Biochemist: The target is dynein light chain: MEPGRSSADLLSPRQAIIKNVDLSEDGQADALLLTAEALTNFHENKDIAHFIKRGFEQKYGGVWHCIAGRDFGTYVTHEATNFIYFYMDGVAVLLYKCG

The starting binder is this nanobody: QVQLQESGGGLVQAGGSLRLSCAASGGDIWPGSMAWFRQAPGKAREFAAGITPVYDDTDYEDSVKGRFTISRDNAKNTMYLQMNSLKPEDTAVYYCAAGRFVKDRGLSRPERYSYWGKGTQVTVSS

Computed backbone of the complex, before any changes:
């Protein structure tokens, strides 16, 4: 570590890979932002998914569903323009609106 | 860059009420946490109230519990502090603060906040 730099100044951005999406650019940015915050603050996949779902419901309204984890397949019905499936730091996240 | 602007301060009689607002500009605060801190003359800046956005969990300094209510409006990028049953001891400059989401009871720690307003004076006369 260089003299005069704190370890906080070296925080790396998280890596995200969008696999499938039907969601606005702003919604995509928000999904990634919420997921980054969730991964920073929670360890368990259920808590990660819960945070993301509640965040989207708070900002966008409606009933959203979120699954976070590894090694799962997905097949869901979703409202048009309200779906994203992505990875962040090796965690798969499915987020969609239905209901 | 995010800038925070407080408003709603002023002079009020003991027992009265004020509502403070903190408007954010230059960027969206959500899903970050926000708080109000206050500084009375000759004293250190102290936590008054904080709120997390996603779960809407709140935390209050003991002396203001039941009298102050923090809330937020994400669409307006604005946080509010409703202050009721005001006491002379509430006289202070009130600062709005914003930062990243805080999972635990860390809302009261000023180092958690990256953005600060310039403050608004609240004076409560006896």
């Amino acid at each position: 570590m260089e003299p005069g730099r704190s370890s906080a100044d070296l925080l790396s951005p998280r890596q995200a890979i969008i696999k499938n999406v039907d969601l606005s650019e702003d919604g995509q940015a928000d999904a990634l932002l919420l997921t980054a915050e969730a991964l920073t603050n929670f360890h368990e996949n259920k808590d990660i998914a819960h945070f993301i779902k509640r965040g989207f419901e708070q900002k966008y309204g409606g009933v959203w569903h979120c699954i976070a984890g590894r090694d799962f397949g997905t097949y869901v019905t979703h409202e048009a323009t309200n779906f994203i499936y992505f990875y962040m730091d090796g965690v798969a996240v499915l987020l969609y609106k239905c209901g | 860059q995010v800038q925070l602007q407080e408003s709603g301060g002023g002079l009020v009689q003991a027992g009265g009420s004020l509502r403070l607002s903190c408007a954010a500009s230059g960027g969206d605060i959500w899903p970050g946490s926000m708080a109000w801190f206050r500084q009375a003359p000759g004293k250190a800046r102290e936590f008054a109230a904080g709120i997390t956005p996603v779960y809407d969990d709140t935390d209050y300094e003991d002396s203001v519990k039941g009298r102050f209510t923090i809330s937020r409006d994400n669409a307006k990028n604005t946080m509010y502090l409703q202050m009721n049953s005001l006491k002379p001891e509430d006289t202070a400059v009130y600062y709005c603060a914003a930062g990243r989401f805080v999972k635990d009871r860390g809302l009261s720690r000023p180092e958690r906040y990256s953005y600060w307003g310039k403050g608004t004076q609240v004076t409560v006369s006896s």

How does it sit?

Structural biologist: Every structure and outcome here is predicted rather than measured. Numbering runs sequentially along each chain. In CDR1, binder W30 and P31 lie against target L34. In CDR2, binder V54 and Y55 cover the target helix bearing F51 and R54, while CDR3 reaches target E37, N41 and F42. This design is the reference until something improves on it.

Biochemist: What happens with the swaps D28W and K103T?

Structural biologist: Binder D28 forms a salt bridge with target K59, and binder K103 touches target N41 and F42. The pair is predicted to be strongly deleterious. No reliable pose emerges; losing the charge pair or lysine's reach could be responsible.

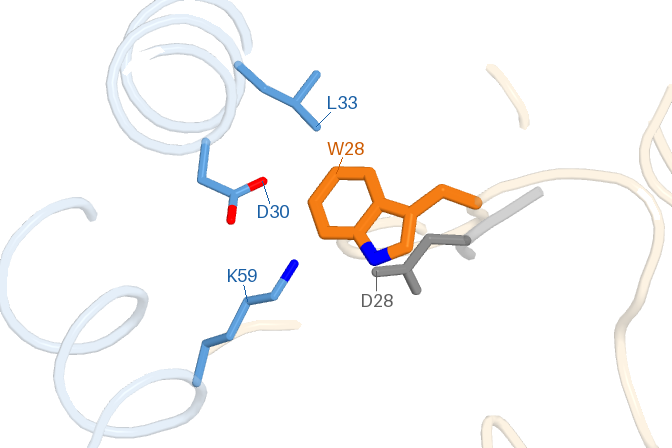
D28W overlaid on the earlier pose near target D30, L33 and K59, with the old side chain gray, the new orange and target residues blue. Here and below, any dashes link polar atoms that lie close in one sampled model; the text counts only contacts that most of the models share.

Biochemist: And Y55L with D56G?

Structural biologist: Binder Y55 rests on target H50, F51 and R54, while binder D56 hydrogen-bonds to target Q58. This step is also predicted to be strongly deleterious. Placement becomes uncertain, perhaps because a ring and two hydrogen-bonding groups disappear together.

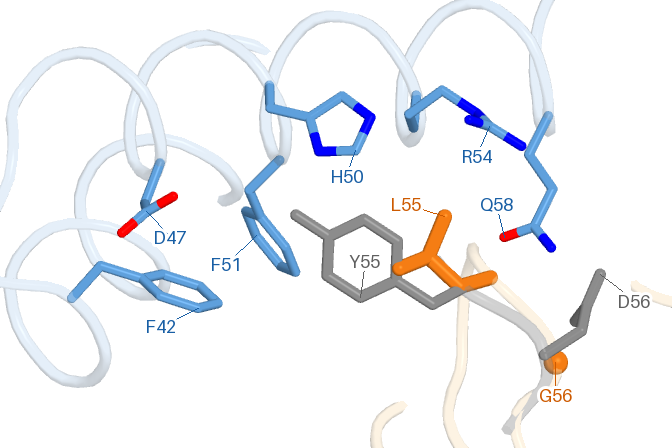
Y55L and D56G overlaid on the earlier pose near target H50, F51, R54 and Q58.

Biochemist: What about Y55M with F101N?

Structural biologist: Both original rings touch target F51, and binder F101 also meets target N41. Replacing them is predicted to be deleterious. There is no dependable pose to inspect, though reduced aromatic packing is a plausible cause.

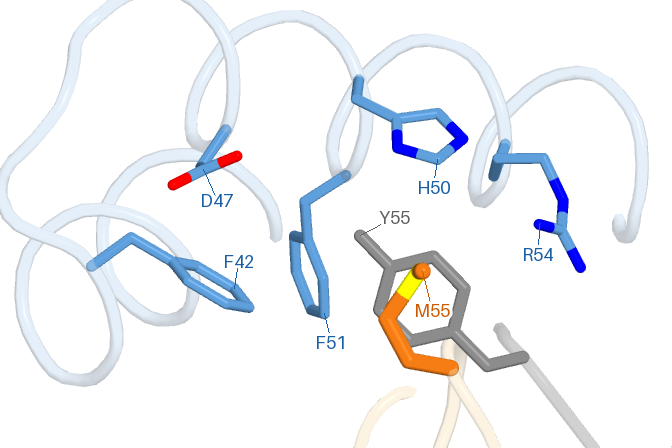
Y55M beside target H50, F51 and R54.

Biochemist: How do P31M and K103L fare?

Structural biologist: Binder P31 sits on target L33 and L34, and binder K103 bonds to the backbone of target N41. The combination is predicted to be deleterious. Both replacements keep their neighbours, but that bond goes, and the shifted binder loses W30's hydrogen bond to target Q58. Those polar losses may explain it.

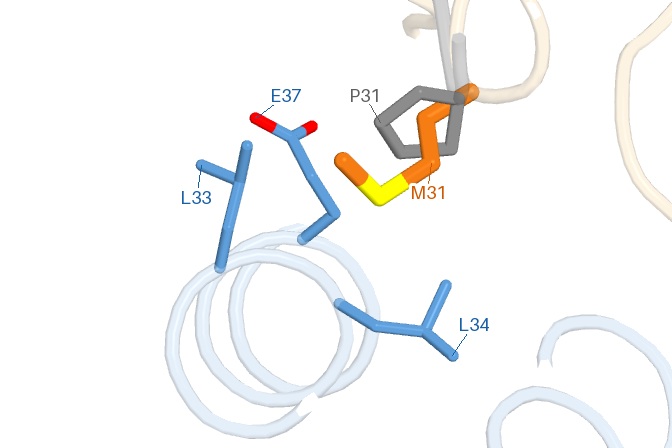
P31M beside target L33, L34 and E37.

Biochemist: And V54D with F101N?

Structural biologist: Binder V54 nestles against target F51, R54 and G55, and binder F101 shares that same target ring. These swaps are predicted to be strongly deleterious. No convincing pose remains, possibly because polar groups are costly to bury there.

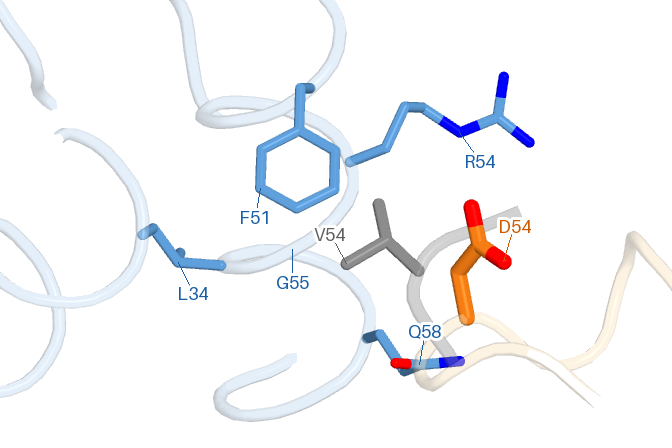
V54D overlaid on the earlier pose near target F51, R54 and G55.

Biochemist: What does F101T do alone?

Structural biologist: It removes the ring lying on target N41 and F51, and is predicted to be beneficial, becoming the reference. Binder T101 bonds through its backbone to target E37. The pose shifts, bringing binder P53 onto target E37 and F51, and binder Y55 onto target F42. That may outweigh contacts lost by binder D56 and K103.

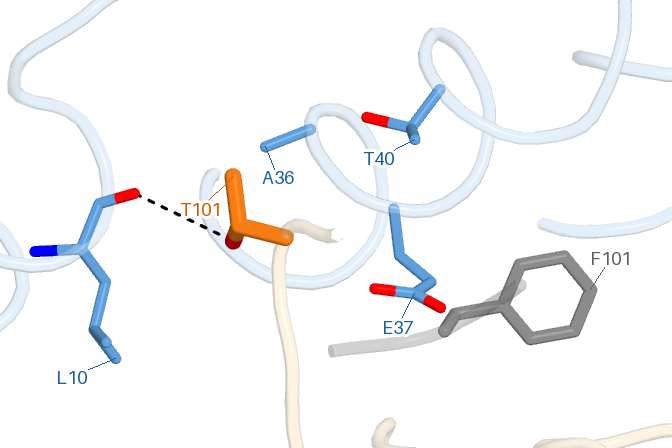
F101T near target E37 and T40, with the old binder overlaid on the new pose.

Biochemist: From there, what about P31L with T101F?

Structural biologist: Binder P31 touches target L33 and L34, and T101 has that backbone bond. This step is predicted to be beneficial and gives the new reference. Binder L31 spans target L11, L33, L34 and E37, the restored ring returns to target N41 and F51, and a shift brings binder R100 to target L10 and S12. Only P31L now differs from the start, so it earns the net gain, probably by filling more hydrophobic surface.

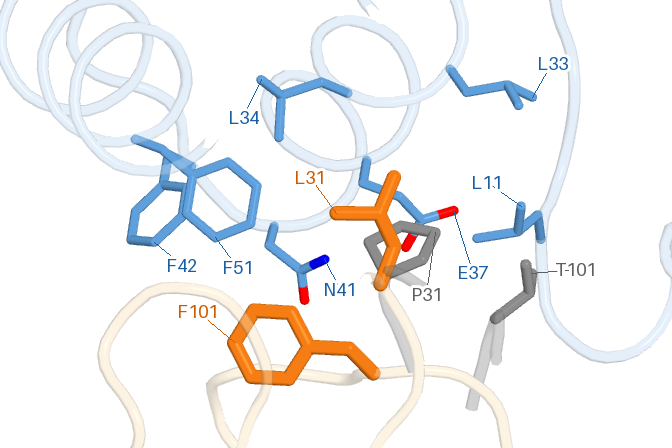
T101F and P31L near target L11, L33, L34, N41 and F51, with the old binder overlaid on the new pose.

Biochemist: And L31I with K103Y?

Structural biologist: Binder L31 occupies that leucine patch, while K103 lies along target N41 and F42. Changing both is predicted to be strongly deleterious. In a different pose, binder I31 has no lasting contact and Y103 meets target E37 and F51. Either isoleucine's branching or tyrosine's bulk could drive the rearrangement.

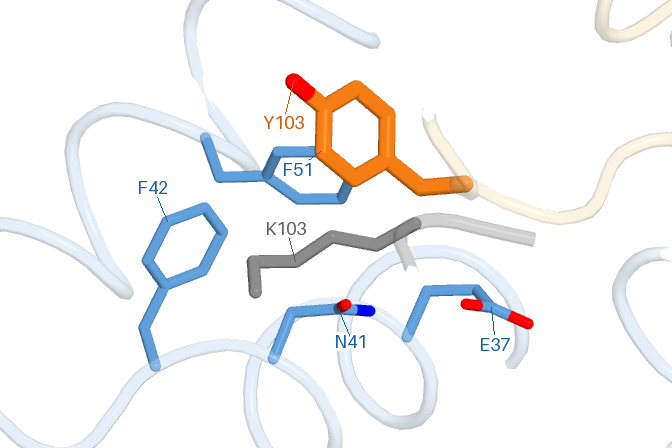
K103Y near target E37, N41, F42 and F51, with the old binder overlaid on the new pose.

Biochemist: What about L31Y by itself?

Structural biologist: Exchanging the leucine on target L11, L33, L34 and E37 is predicted to be strongly deleterious. Tyrosine bonds to target D30 but leaves L11 and E37. Binder D28 also approaches the like-charged target D30, and binder W30 loses its hydrogen bond, suggesting the ring fits poorly.

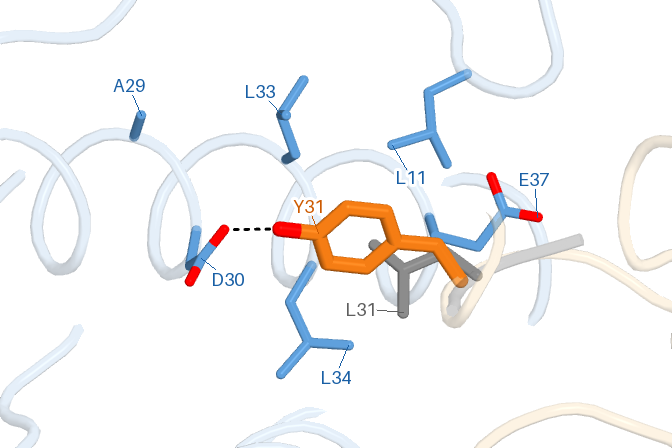
L31Y beside target L11, D30, L33 and L34.

Biochemist: How about V102I with Y115R?

Structural biologist: Binder V102 only grazes target N41, and binder Y115 leans on target D9. Together the swaps are predicted to be beneficial, and both enter the reference. Binder I102 remains peripheral, whereas R115 forms a salt bridge with target D9. Charge pairing is a plausible reason, although neither swap is isolated.

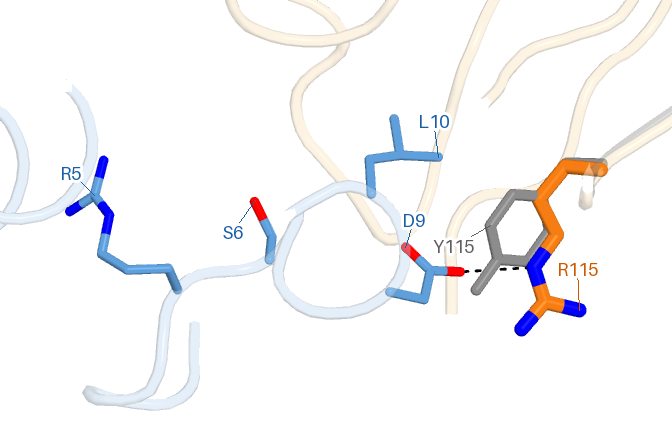
Y115R beside target D9 and L10.

Biochemist: What does V54W do?

Structural biologist: Binder V54 fits against target F51, R54 and G55, its backbone bonding to target Q58. Tryptophan is predicted to be strongly deleterious. It yields no trustworthy pose, probably being too bulky so near the helix.

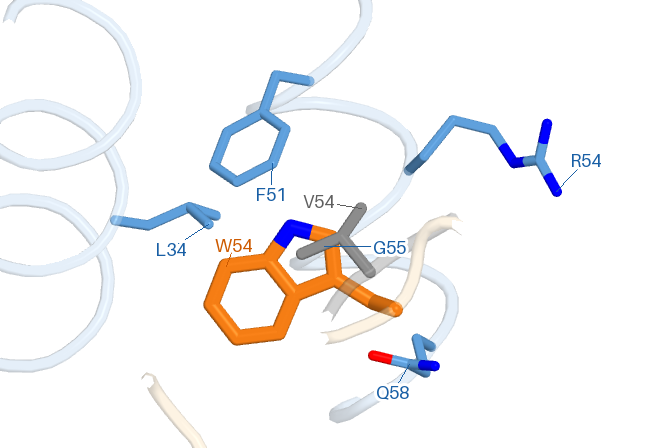
V54W overlaid on the earlier pose near target F51, R54, G55 and Q58.

Biochemist: And V54N?

Structural biologist: This replaces the same valine over target F51 and G55, and is likewise predicted to be strongly deleterious. The pose is again unresolved. Asparagine is close to valine in size, so nonpolar character seems to matter too.

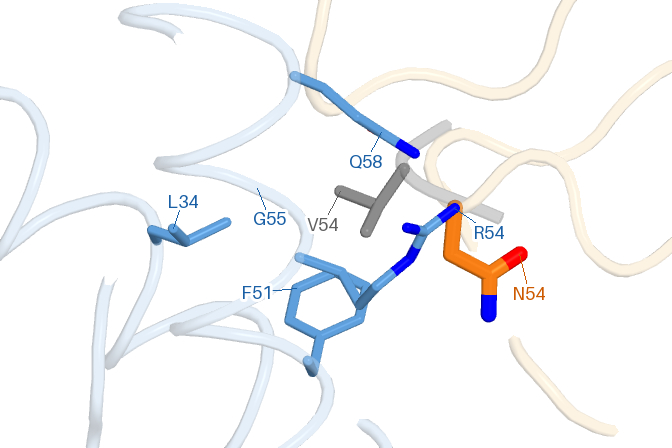
V54N beside target F51, R54, G55 and Q58.

Biochemist: What happens with L31T?

Structural biologist: Binder L31 reaches three target leucines and E37. Threonine there is predicted to be strongly deleterious. It keeps only target L34, and the pose moves, separating binder V2 from target L10. It is probably too short and polar for the patch.

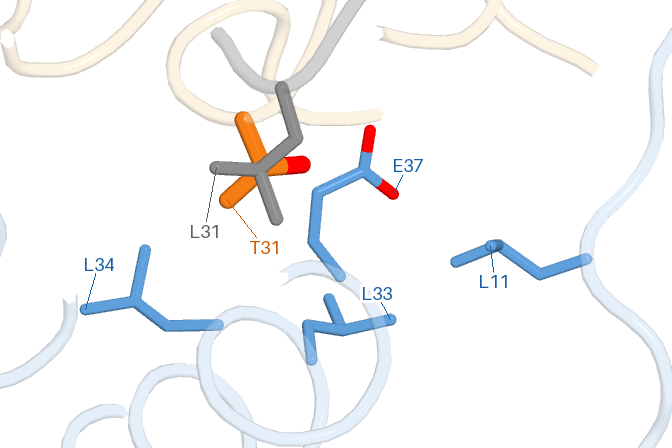
L31T beside target L11, L33, L34 and E37.

Biochemist: And Y55L with R115Y?

Structural biologist: Binder Y55 packs against the helix and hydrogen-bonds to target H50 and the F51 backbone; binder R115 pairs with target D9. The step is predicted to be deleterious. Leucine retains target F51 and R54 without either bond, and the new tyrosine finds no stable partner in the shifted pose. Either loss could matter.

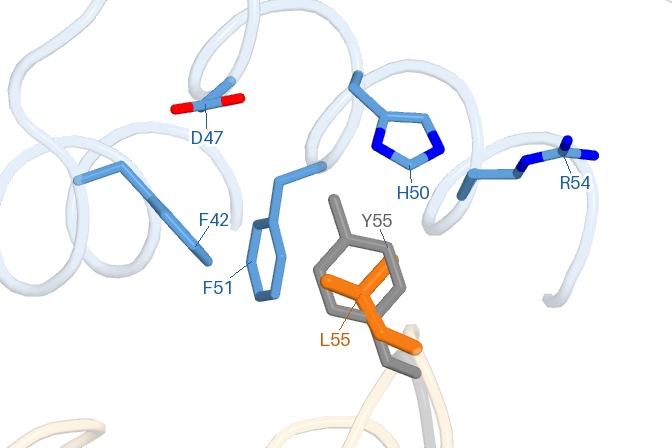
Y55L beside target H50, F51 and R54.

Biochemist: What about K103R?

Structural biologist: Binder K103 lies on target N41 and F42, with a backbone bond to the former. The swap is predicted to be neutral, so the reference keeps lysine. Arginine preserves those contacts and adds a bond to target N41's backbone, suggesting either long, basic side chain serves.

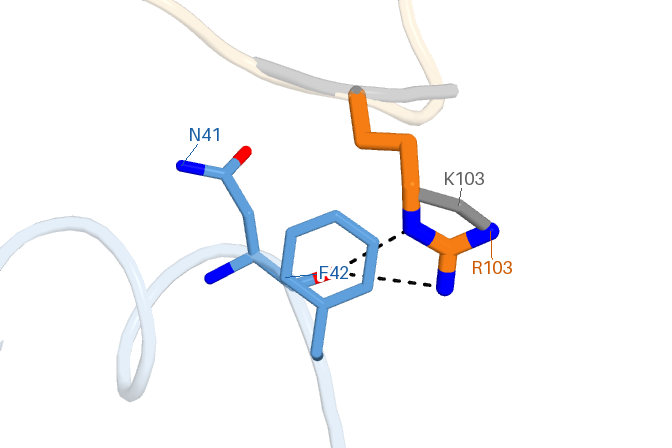
K103R beside target N41 and F42.

Biochemist: How does G26L fare?

Structural biologist: Binder G26 merely brushes target S6. Leucine is predicted to be strongly deleterious. It makes no persistent contact, while the binder shifts and loses contacts with target L10, L11 and Q58. Local contacts don't explain this; perhaps CDR1 needs glycine's backbone freedom.

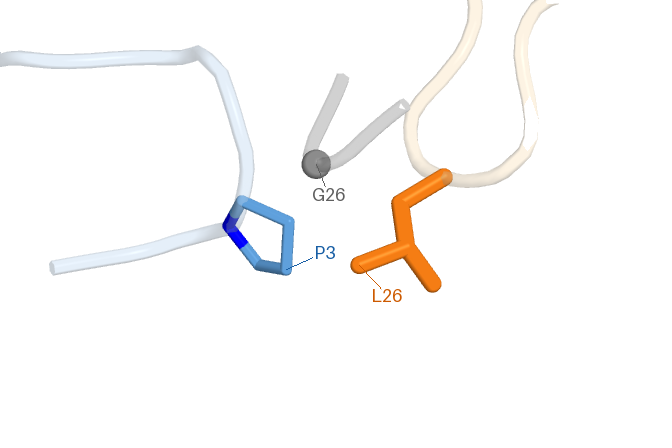
G26L near target P3.

Biochemist: And F101V with R115W?

Structural biologist: Binder F101 covers target N41 and F51, and R115 pairs with target D9. These swaps are predicted to be deleterious. Valine touches target E37 and N41 but misses F51, and tryptophan holds no steady contact. The lost ring, the lost salt bridge or the accompanying shift could each contribute.

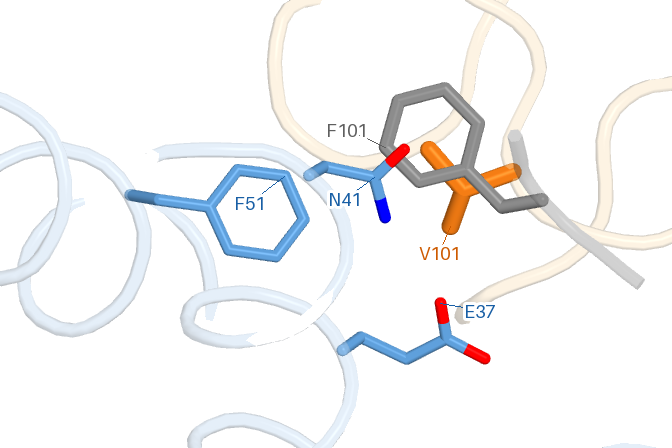
F101V beside target E37, N41 and F51.

Biochemist: What about D28S with L31R?

Structural biologist: Binder D28 pairs with target K59, and L31 fills the target's leucine patch. The combination is predicted to be strongly deleterious. Serine scarcely reaches target K59, while arginine gains a salt bridge to target E37 but gives up L11. The new charge pair apparently cannot repay the losses.

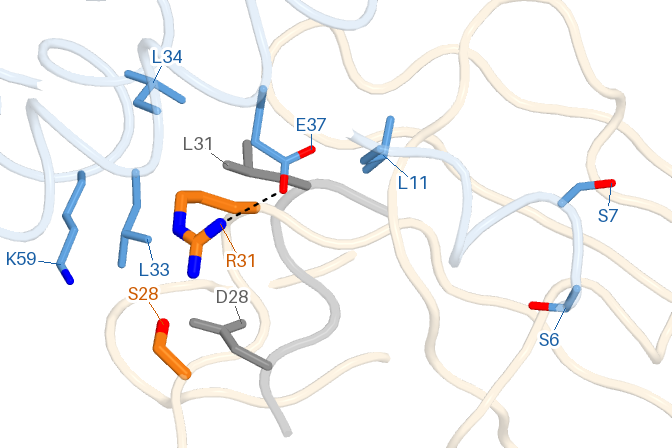
L31R and D28S beside target L11, L33, L34, E37 and K59.

Biochemist: Which design comes out best overall?

Structural biologist: The one carrying P31L, V102I and Y115R, which is predicted to be far better than the start and has a confidently modelled interface: QVQLQESGGGLVQAGGSLRLSCAASGGDIWLGSMAWFRQAPGKAREFAAGITPVYDDTDYEDSVKGRFTISRDNAKNTMYLQMNSLKPEDTAVYYCAAGRFIKDRGLSRPERYSRWGKGTQVTVSS

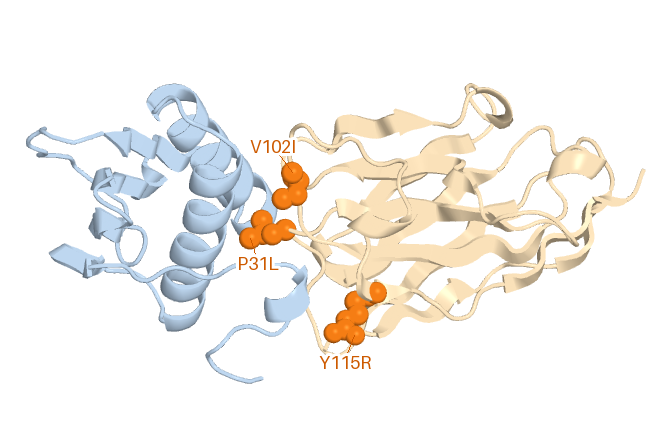
The final complex, with the target pale blue, the binder pale orange and side chains differing from the start as orange spheres.

Biochemist: So what does this target want from a binder?

Structural biologist: The predictions favor closely fitted hydrophobic side chains: binder L31 on target L11, L33 and L34, compact V54 against target G55, and hydrogen-bonding Y55 beside target H50 and F51. Binder W30 packs broadly too, though it is never varied. Phenylalanine suits binder position 101 in the final design, but threonine does better in the starting one.

Around that core, they favor complementary charges, with binder D28 facing target K59 and binder R115 facing target D9, although both are only changed in paired swaps. Lysine or arginine suits binder position 103. They argue against bulky or polar residues at binder positions 31 and 54, stripping the ring from Y55, and putting leucine in place of G26, however little that glycine touches.